# Editing a minibinder against a rubrerythrin diiron-binding domain protein

Our target is a bacterial rubrerythrin diiron-binding domain-containing protein: MTSKPEYVDLLNDIRLQEARAGVYLEAWANKTDNKDLKECLSFVAAREYSHGDIFDRRVKELGFDTQEIEDPEFDEKVRVVSSDISDAEKIAWLKESRLRQPTPSVRERYEAAMEDDLVDPLTRSLIRWFTDVENDSVVLMGKVYSEIEKAG

Our starting point is a 68-residue minibinder: SSFFSFFKSNKLLKRFLENELRSAKEFVEDAADDGGDGDDDDVLSRVLLFLDFLFIDFRNILRFLRKR

Co-folded model of the target and the binder:
């Protein structure tokens, strides 16, 4: 078993994206004075850290090593959410940054993978679970974002 | 106040538990749909691995609750 399936690279990319999301959401939570936003960011950050740990485990269960791949956009994201600009400005920056995502995005890749018969059944189920949790986090964050945007 | 924080914490915990229950049901259903000749030991292995993922989730949520 010398050949690594391509979807294992996807799992590693999810691991990294989620672990990084935990970091910058936690940094933002530590910075904001908005109590509702702080609580929401802390909760979602805990979910994102969990996802990073889960996909780390799955890569290893499949028999492969995780890989550390740099993302230069990550440092700027942490700097922005840790900065003194308003929460509304941070939300706008994050929304704009999503428009610059490469194609296919990691999300597009895992949405395809959960329906791909070449992906093993347990991994397909894990990705489906993960997608549902991510959709819930988007709903929760969106509600708080909307409240801040109206105030602002 | 602490009263409103308590209700919000309960809402997030409830949301977490509801999502975990739904996800466990969907996971088991997906595992059962996988194949006609599926081995019972293979299904059991998938369930045990999923329980490990739930443990990781609970560990991280407990860290969130303790920070409050």
């Amino acid at each position: 078993m010398t050949s690594k399936p391509e979807y294992v690279d996807l799992l590693n990319d999810i691991r990294l994206q989620e672990a990084r999301a935990g970091v910058y959401l936690e940094a933002w939570a530590n910075k904001t004075d908005n109590k509702d936003l702080k609580e929401c960011l802390s909760f979602v950050a805990a979910r994102e850290y969990s996802h990073g740990d889960i996909f780390d485990r799955r890569v290893k269960e499949l028999g492969f090593d995780t890989q550390e791949i740099e993302d230069p956009e990550f440092d700027e994201k942490v700097r922005v959410v840790s900065s003194d600009i308003s929460d509304a400005e941070k939300i706008a920056w994050l929304k704009e940054s999503r428009l610059r995502q490469p194609t296919p995005s990691v999300r597009e890749r895992y949405e395809a993978a959960m329906e791909d018969d070449l992906v093993d059944p347990l991994t397909r189920s894990l990705i489906r679970w993960f997608t549902d949790v991510e959709n819930d986090s988007v709903v929760l964050m969106g509600k708080v974002y909307s409240e801040i945007e109206k105030a602002g | 106040s602490s009263f409103f924080s308590f209700f919000k914490s309960n809402k997030l915990l409830k949301r977490f538990l509801e999502n975990e229950l739904r996800s466990a049901k969907e996971f088991v259903e997906d595992a059962a749909d996988d194949g006609g000749d599926g081995d019972d030991d293979d299904v059991l292995s998938r369930v045990l691995l999923f329980l490990d993922f739930l443990f990781i989730d609970f560990r991280n949520i407990l860290r969130f609750l303790r920070k409050r």

Let's look at the site. The binder lays mainly its second and third helices across a helical face of the target. That face offers hydrophobic side chains, including F43, I54, L122, L126 and W129, among polar ones such as E39, S50, R57 and D136.

Every structure and binding effect here is predicted by computation, not measured. Each variant is made from, and compared with, the best design so far, which we call the parent.

## 1. L12->F

L12->F ranks about level with the parent. On helix 2, the ring keeps leucine's contacts with target E39, F43 and L140 and adds C40, while binder N19 loses a hydrogen bond. The extra bulk brings no clear gain, so leucine stays.

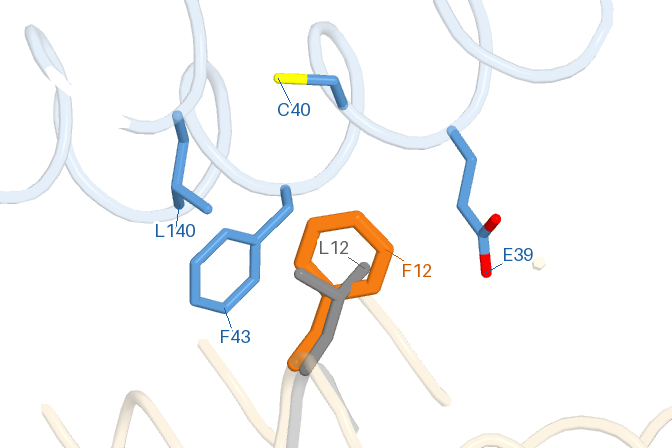
L12->F beside target E39, C40, F43 and L140, with the old side chain gray, the new one orange and target residues blue. The close-ups each come from a single predicted structure, whose polar contacts are dashed; the text goes by what most predictions agree on, which may be fewer bonds.

## 2. F27->M/R46->E/N60->P

F27->M/R46->E/N60->P ranks far lower. In the parent, F27 and R46 meet target L122, and N60 meets target S50. The variant cannot be placed reliably, so we have no new contacts to read. Proline may disrupt helix 3, though we cannot separate the three edits.

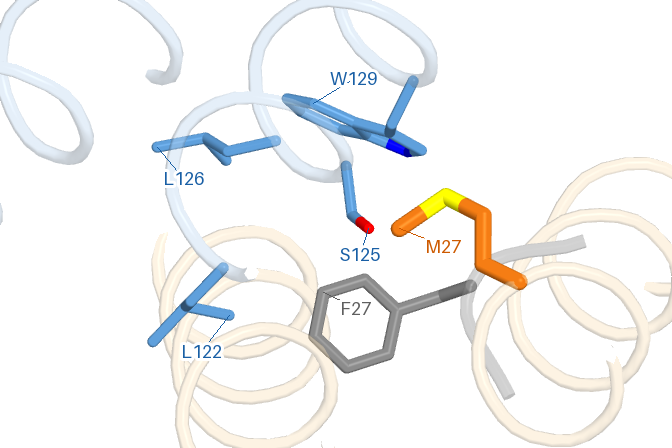
F27->M, with the variant overlaid on the parent's pose, near target L122, S125, L126 and W129.

## 3. F64->R

F64->R ranks higher and becomes the parent. Late in helix 3, phenylalanine rests against target S42 and F43. Arginine instead lies along target A46 and Y49 and forms a salt bridge with target E26. A long stem with a charged tip plausibly suits this partly polar spot.

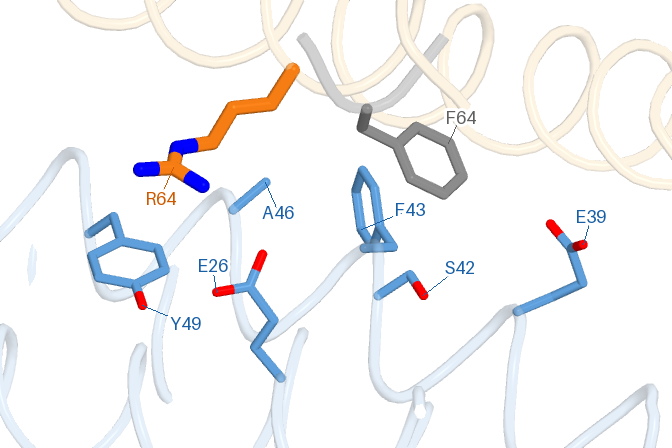
F64->R among target E26, S42, F43, A46 and Y49.

## 4. N60->Y/L65->T

With N60->Y/L65->T, the design ranks far lower. On helix 3, tyrosine reaches target Y49 and keeps a hydrogen bond to target D53, but loses asparagine's bond to S50. Threonine gives up leucine's hydrophobic contact with target F43. Either loss could matter.

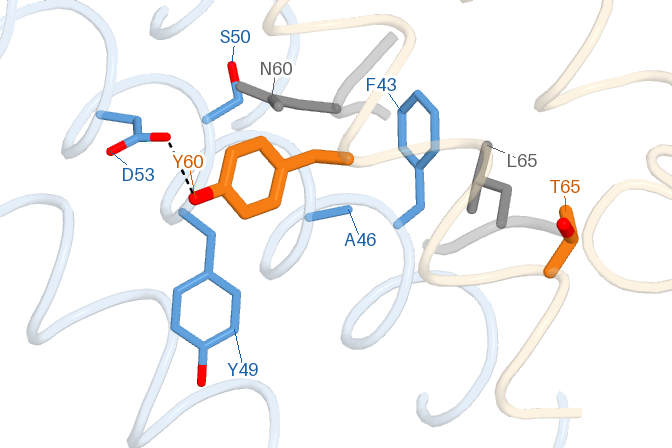
N60->Y/L65->T with target F43, Y49, S50 and D53.

## 5. S5->K/F53->M

S5->K/F53->M also ranks far lower. Binder position 5, in helix 1, has little contact either way, so suspicion falls on helix 3. There, methionine keeps target I54 and L126 and gains W129, but loses the ring's contacts with R58 and E61. A flexible chain may fill this space less well.

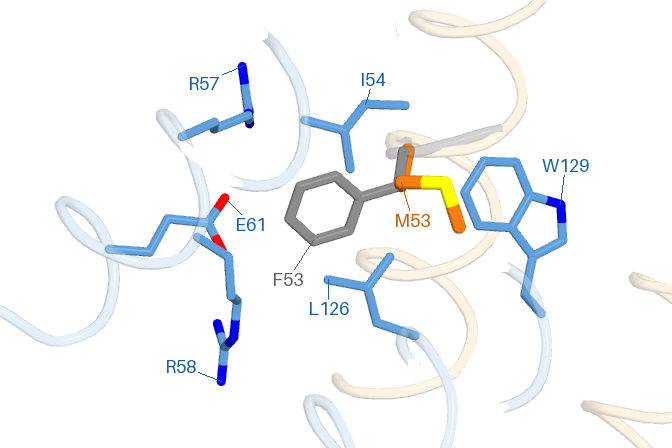
F53->M among target I54, R58, E61, L126 and W129.

## 6. L12->Y/F53->Y/I56->Q

L12->Y/F53->Y/I56->Q ranks higher, and we carry all three forward. Binder Y12 adds contacts with target C40 and L140. Y53 preserves the ring's packing and hydrogen-bonds to target E61, while Q56 replaces packing against target R57 with a hydrogen bond. Polar groups seem to suit these charged neighbours, but no single edit can claim the gain.

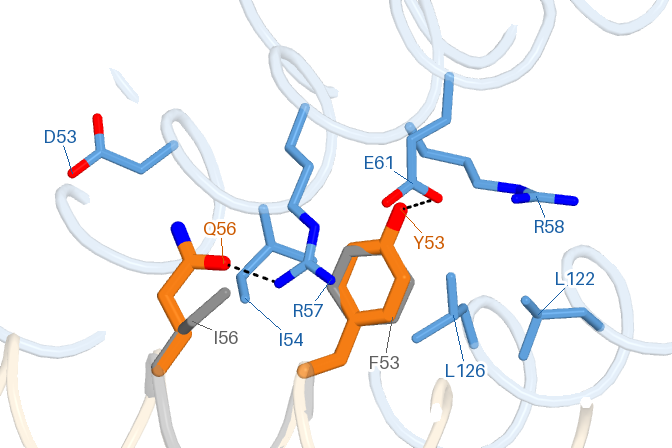
F53->Y/I56->Q beside target I54, R57, R58, E61 and L126.

## 7. Y12->T/L65->E

Y12->T/L65->E ranks lower than our new parent. The short threonine keeps target F43 but no longer reaches E39, C40 or L140. Glutamate only grazes target F43, where leucine sits against both F43 and A46. Both edits strip cover from this hydrophobic patch, a likely cost.

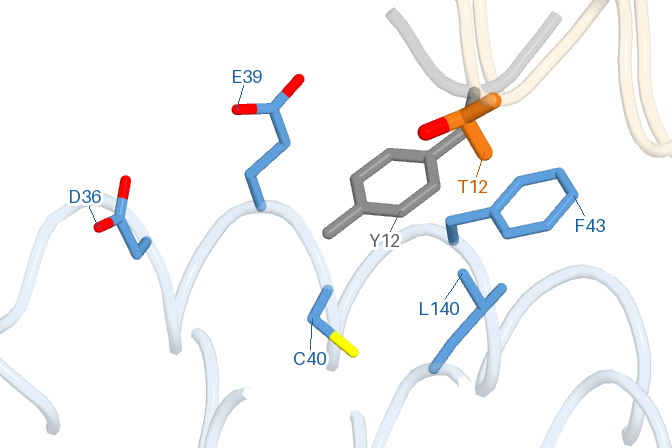
Y12->T near target E39, C40, F43 and L140.

## 8. R15->Y/Y53->F/Q56->K

R15->Y/Y53->F/Q56->K comes out lower in rank. Notice the polar contacts. Binder position 15 trades its salt bridge with target D136 for a hydrogen bond, and F53 cannot hydrogen-bond to target E61. Lysine replaces the bond to target R57 with a nearby positive charge, which probably repels it.

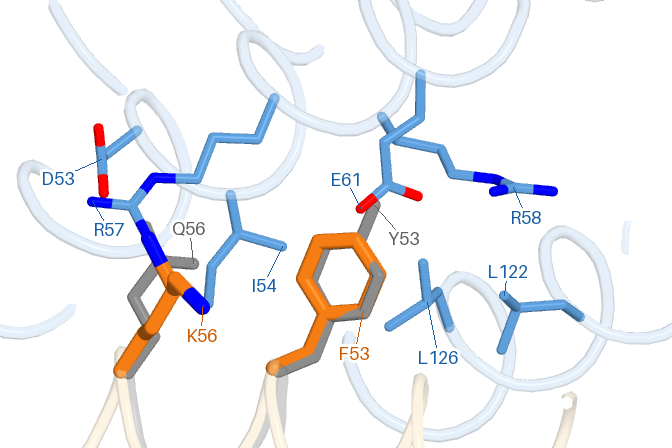
Y53->F/Q56->K with target I54, R57, R58 and E61.

## 9. F16->E/N19->I

F16->E/N19->I ranks higher, giving us a new parent. On helix 2, position 16 exchanges packing against target F43 for a salt bridge with target R47. Position 19 goes the other way, exchanging a hydrogen bond to target D136 for packing against V133 and D136. Either exchange, or both, may be responsible.

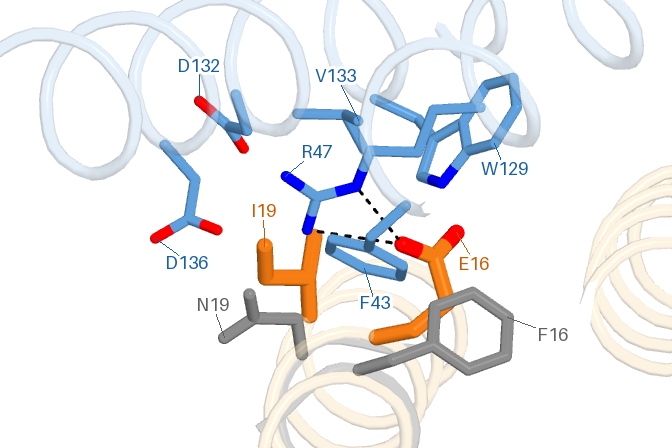
F16->E/N19->I facing target F43, R47, V133 and D136.

## 10. Y53->D/I61->L

Y53->D/I61->L ranks far lower. Leucine keeps isoleucine's partners, target F43, A46 and R47, making aspartate the likelier cause. It gains a salt bridge with target R57, but sheds most of the ring's packing and puts a negative charge beside target E61.

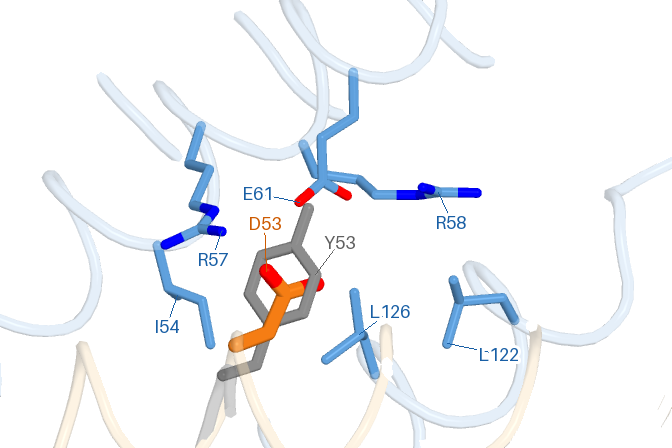
Y53->D among target I54, R57, R58, E61 and L126.

## 11. L49->E

On its own, L49->E ranks far lower. This helix 3 leucine rests on target L122, whereas glutamate finds no lasting partner. The binder shifts, and its F27 loses target L122 too. We can infer that this hydrophobic spot accommodates a negative charge poorly.

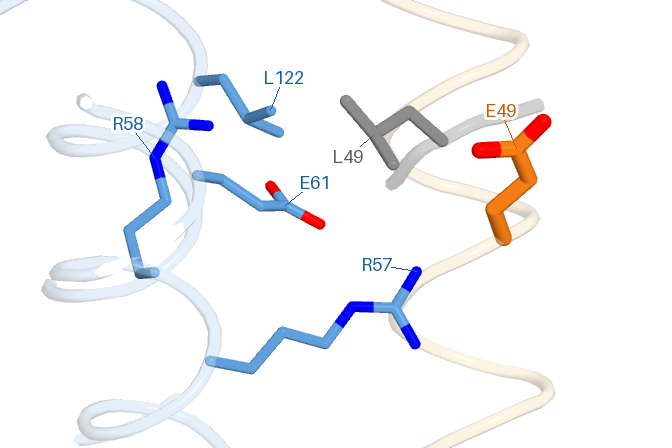
L49->E near target R57, R58, E61 and L122.

## 12. Y53->Q

Y53->Q ranks lower. Glutamine still hydrogen-bonds to target E61 and touches R57 and L126, but loses I54 and R58. Because the edit comes alone, it tells us something useful: the hydrogen bond apparently cannot stand in for the ring's broad packing.

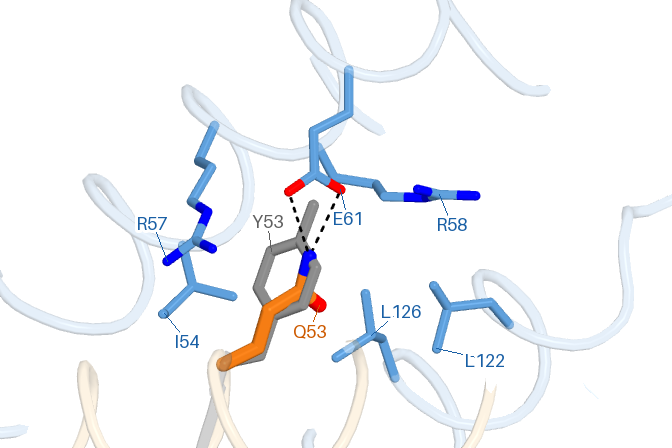
Y53->Q beside target I54, R57, R58, E61 and L126.

## 13. E16->Y/A31->V/N60->Q

The rank is lower with E16->Y/A31->V/N60->Q. Tyrosine lies against target F43 and R47 but forfeits the salt bridge. Glutamine keeps the hydrogen bond to target S50 while its packing moves to D53. Binder position 31 has no stable contact before or after, and we cannot single out a cause.

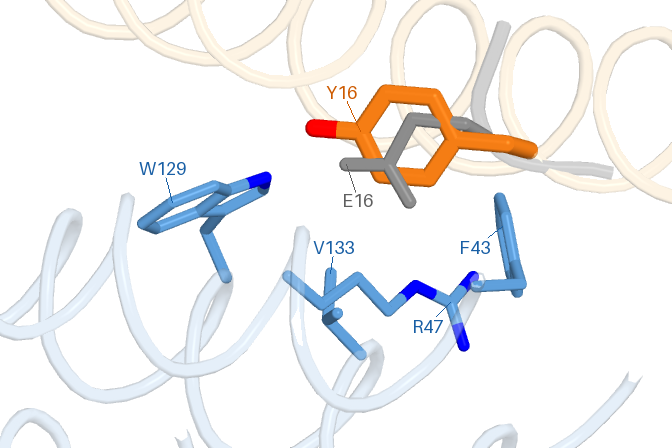
E16->Y with target F43, R47, W129 and V133.

## 14. I19->Y/I61->V/R64->L

I19->Y/I61->V/R64->L leaves the rank essentially unchanged, so the parent stays. Tyrosine adds target D132 and a hydrogen bond to D136, while the smaller valine loses target R47. Leucine meets target A46 and Y49 just as arginine does. The edits may each be tolerated, or their effects may cancel.

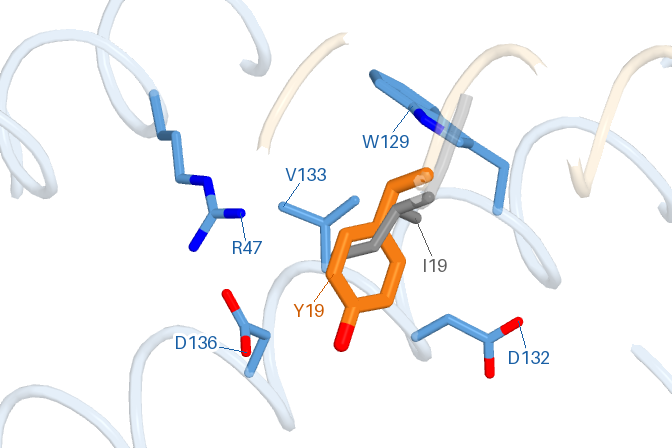
I19->Y beside target D132, V133 and D136.

## 15. D57->L

D57->L ranks far lower. In the middle of helix 3, leucine retains contact with target I54 and W129 but cannot make aspartate's hydrogen bond to target S50. Binder N60 loses its hold on that serine as well. This suggests a small polar network that hydrophobic packing does not replace.

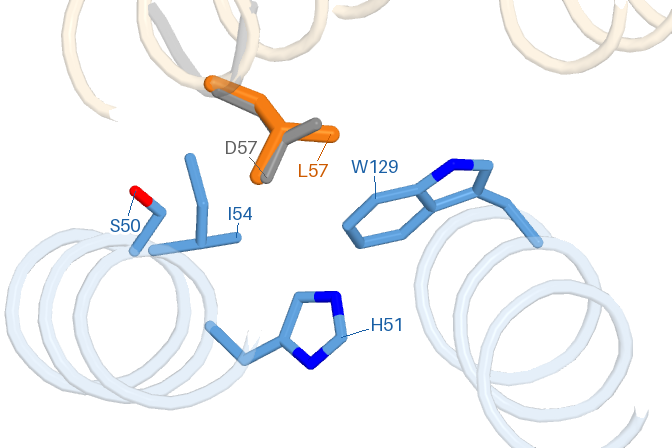
D57->L among target S50, H51, I54 and W129.

## 16. R15->H/E16->P/Q56->R

R15->H/E16->P/Q56->R ranks about the same and is not kept. The salt bridges to target D136 and R47 give way to a histidine hydrogen bond with D136 and a proline contact with F43. Binder R56 pairs with target D53, perhaps compensating, despite sitting near target R57. The contacts don't explain why helix 2 tolerates proline.

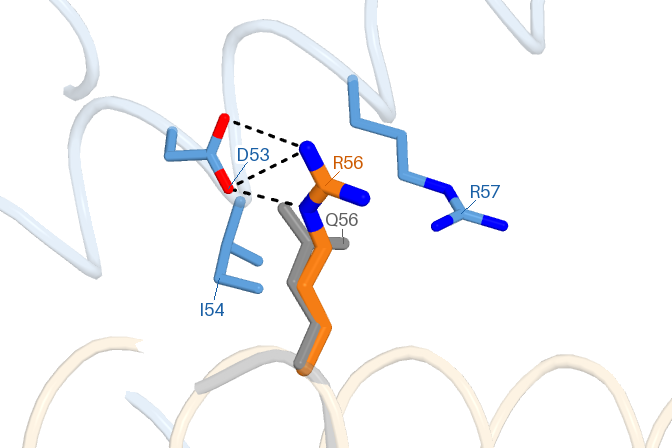
Q56->R next to target D53, I54 and R57.

## 17. Y12->N/Y53->F/K67->H

Y12->N/Y53->F/K67->H ranks roughly even with the parent, which we keep. Asparagine holds target F43 but loses E39 and L140, and binder loop position 67 has no steady partner either way. Phenylalanine preserves tyrosine's packing without the bond to target E61, suggesting that the ring matters more than the hydroxyl.

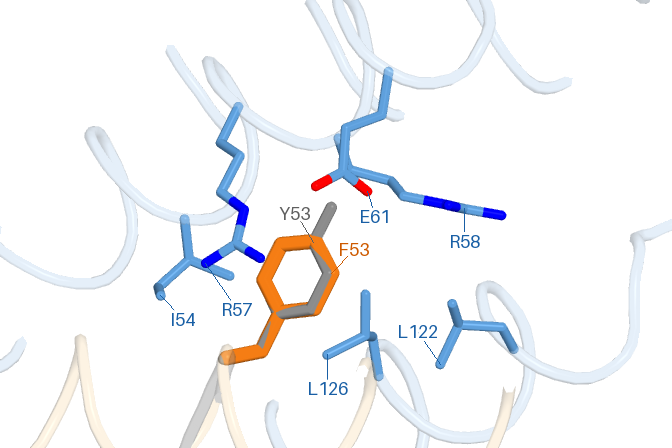
Y53->F among target I54, R57, R58, E61 and L126.

## What this target wants

Our best design is variant 9, which ranks far higher than the start and carries L12->Y/F16->E/N19->I/F53->Y/I56->Q/F64->R.

Here is its sequence: SSFFSFFKSNKYLKRELEIELRSAKEFVEDAADDGGDGDDDDVLSRVLLFLDYLFQDFRNILRRLRKR

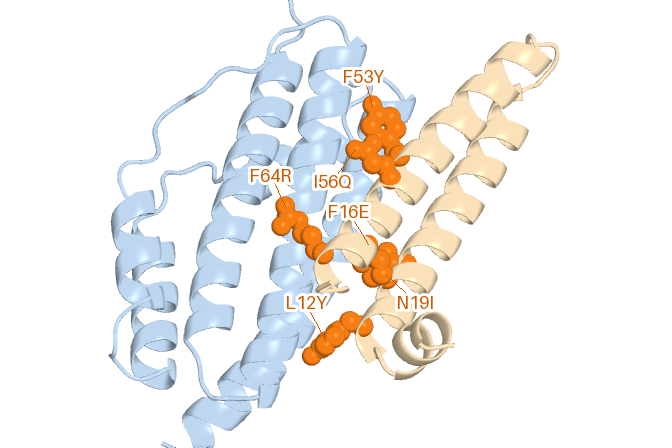
The final complex, with the target pale blue, the binder pale orange and side chains that differ from the start as orange spheres.

So what should we take away? The predictions most clearly favor three features of binder helix 3: a hydrophobic side chain at 49 against target L122, an aromatic ring at 53 across target I54, R58 and L126, and aspartate at 57, joining binder N60 in hydrogen bonds to target S50. Farther along, they favor hydrophobic residues at 61 and 65 over target F43, and arginine over phenylalanine at 64, although its salt bridge does not persist in the best design.

The evidence elsewhere comes mostly from combined edits. The favored design pairs binder Q56 with target R57 and, on helix 2, sets Y12, R15, E16 and I19 against target F43, D136, R47 and V133, respectively. Each of these binder positions accepts a substitute in some combination.

For predicted binding, avoid a negative charge at binder position 49, losing the ring at 53, or a hydrophobic replacement at 57. Be wary, too, of replacing N60 or making 65 polar, since every variant that does so ranks lower.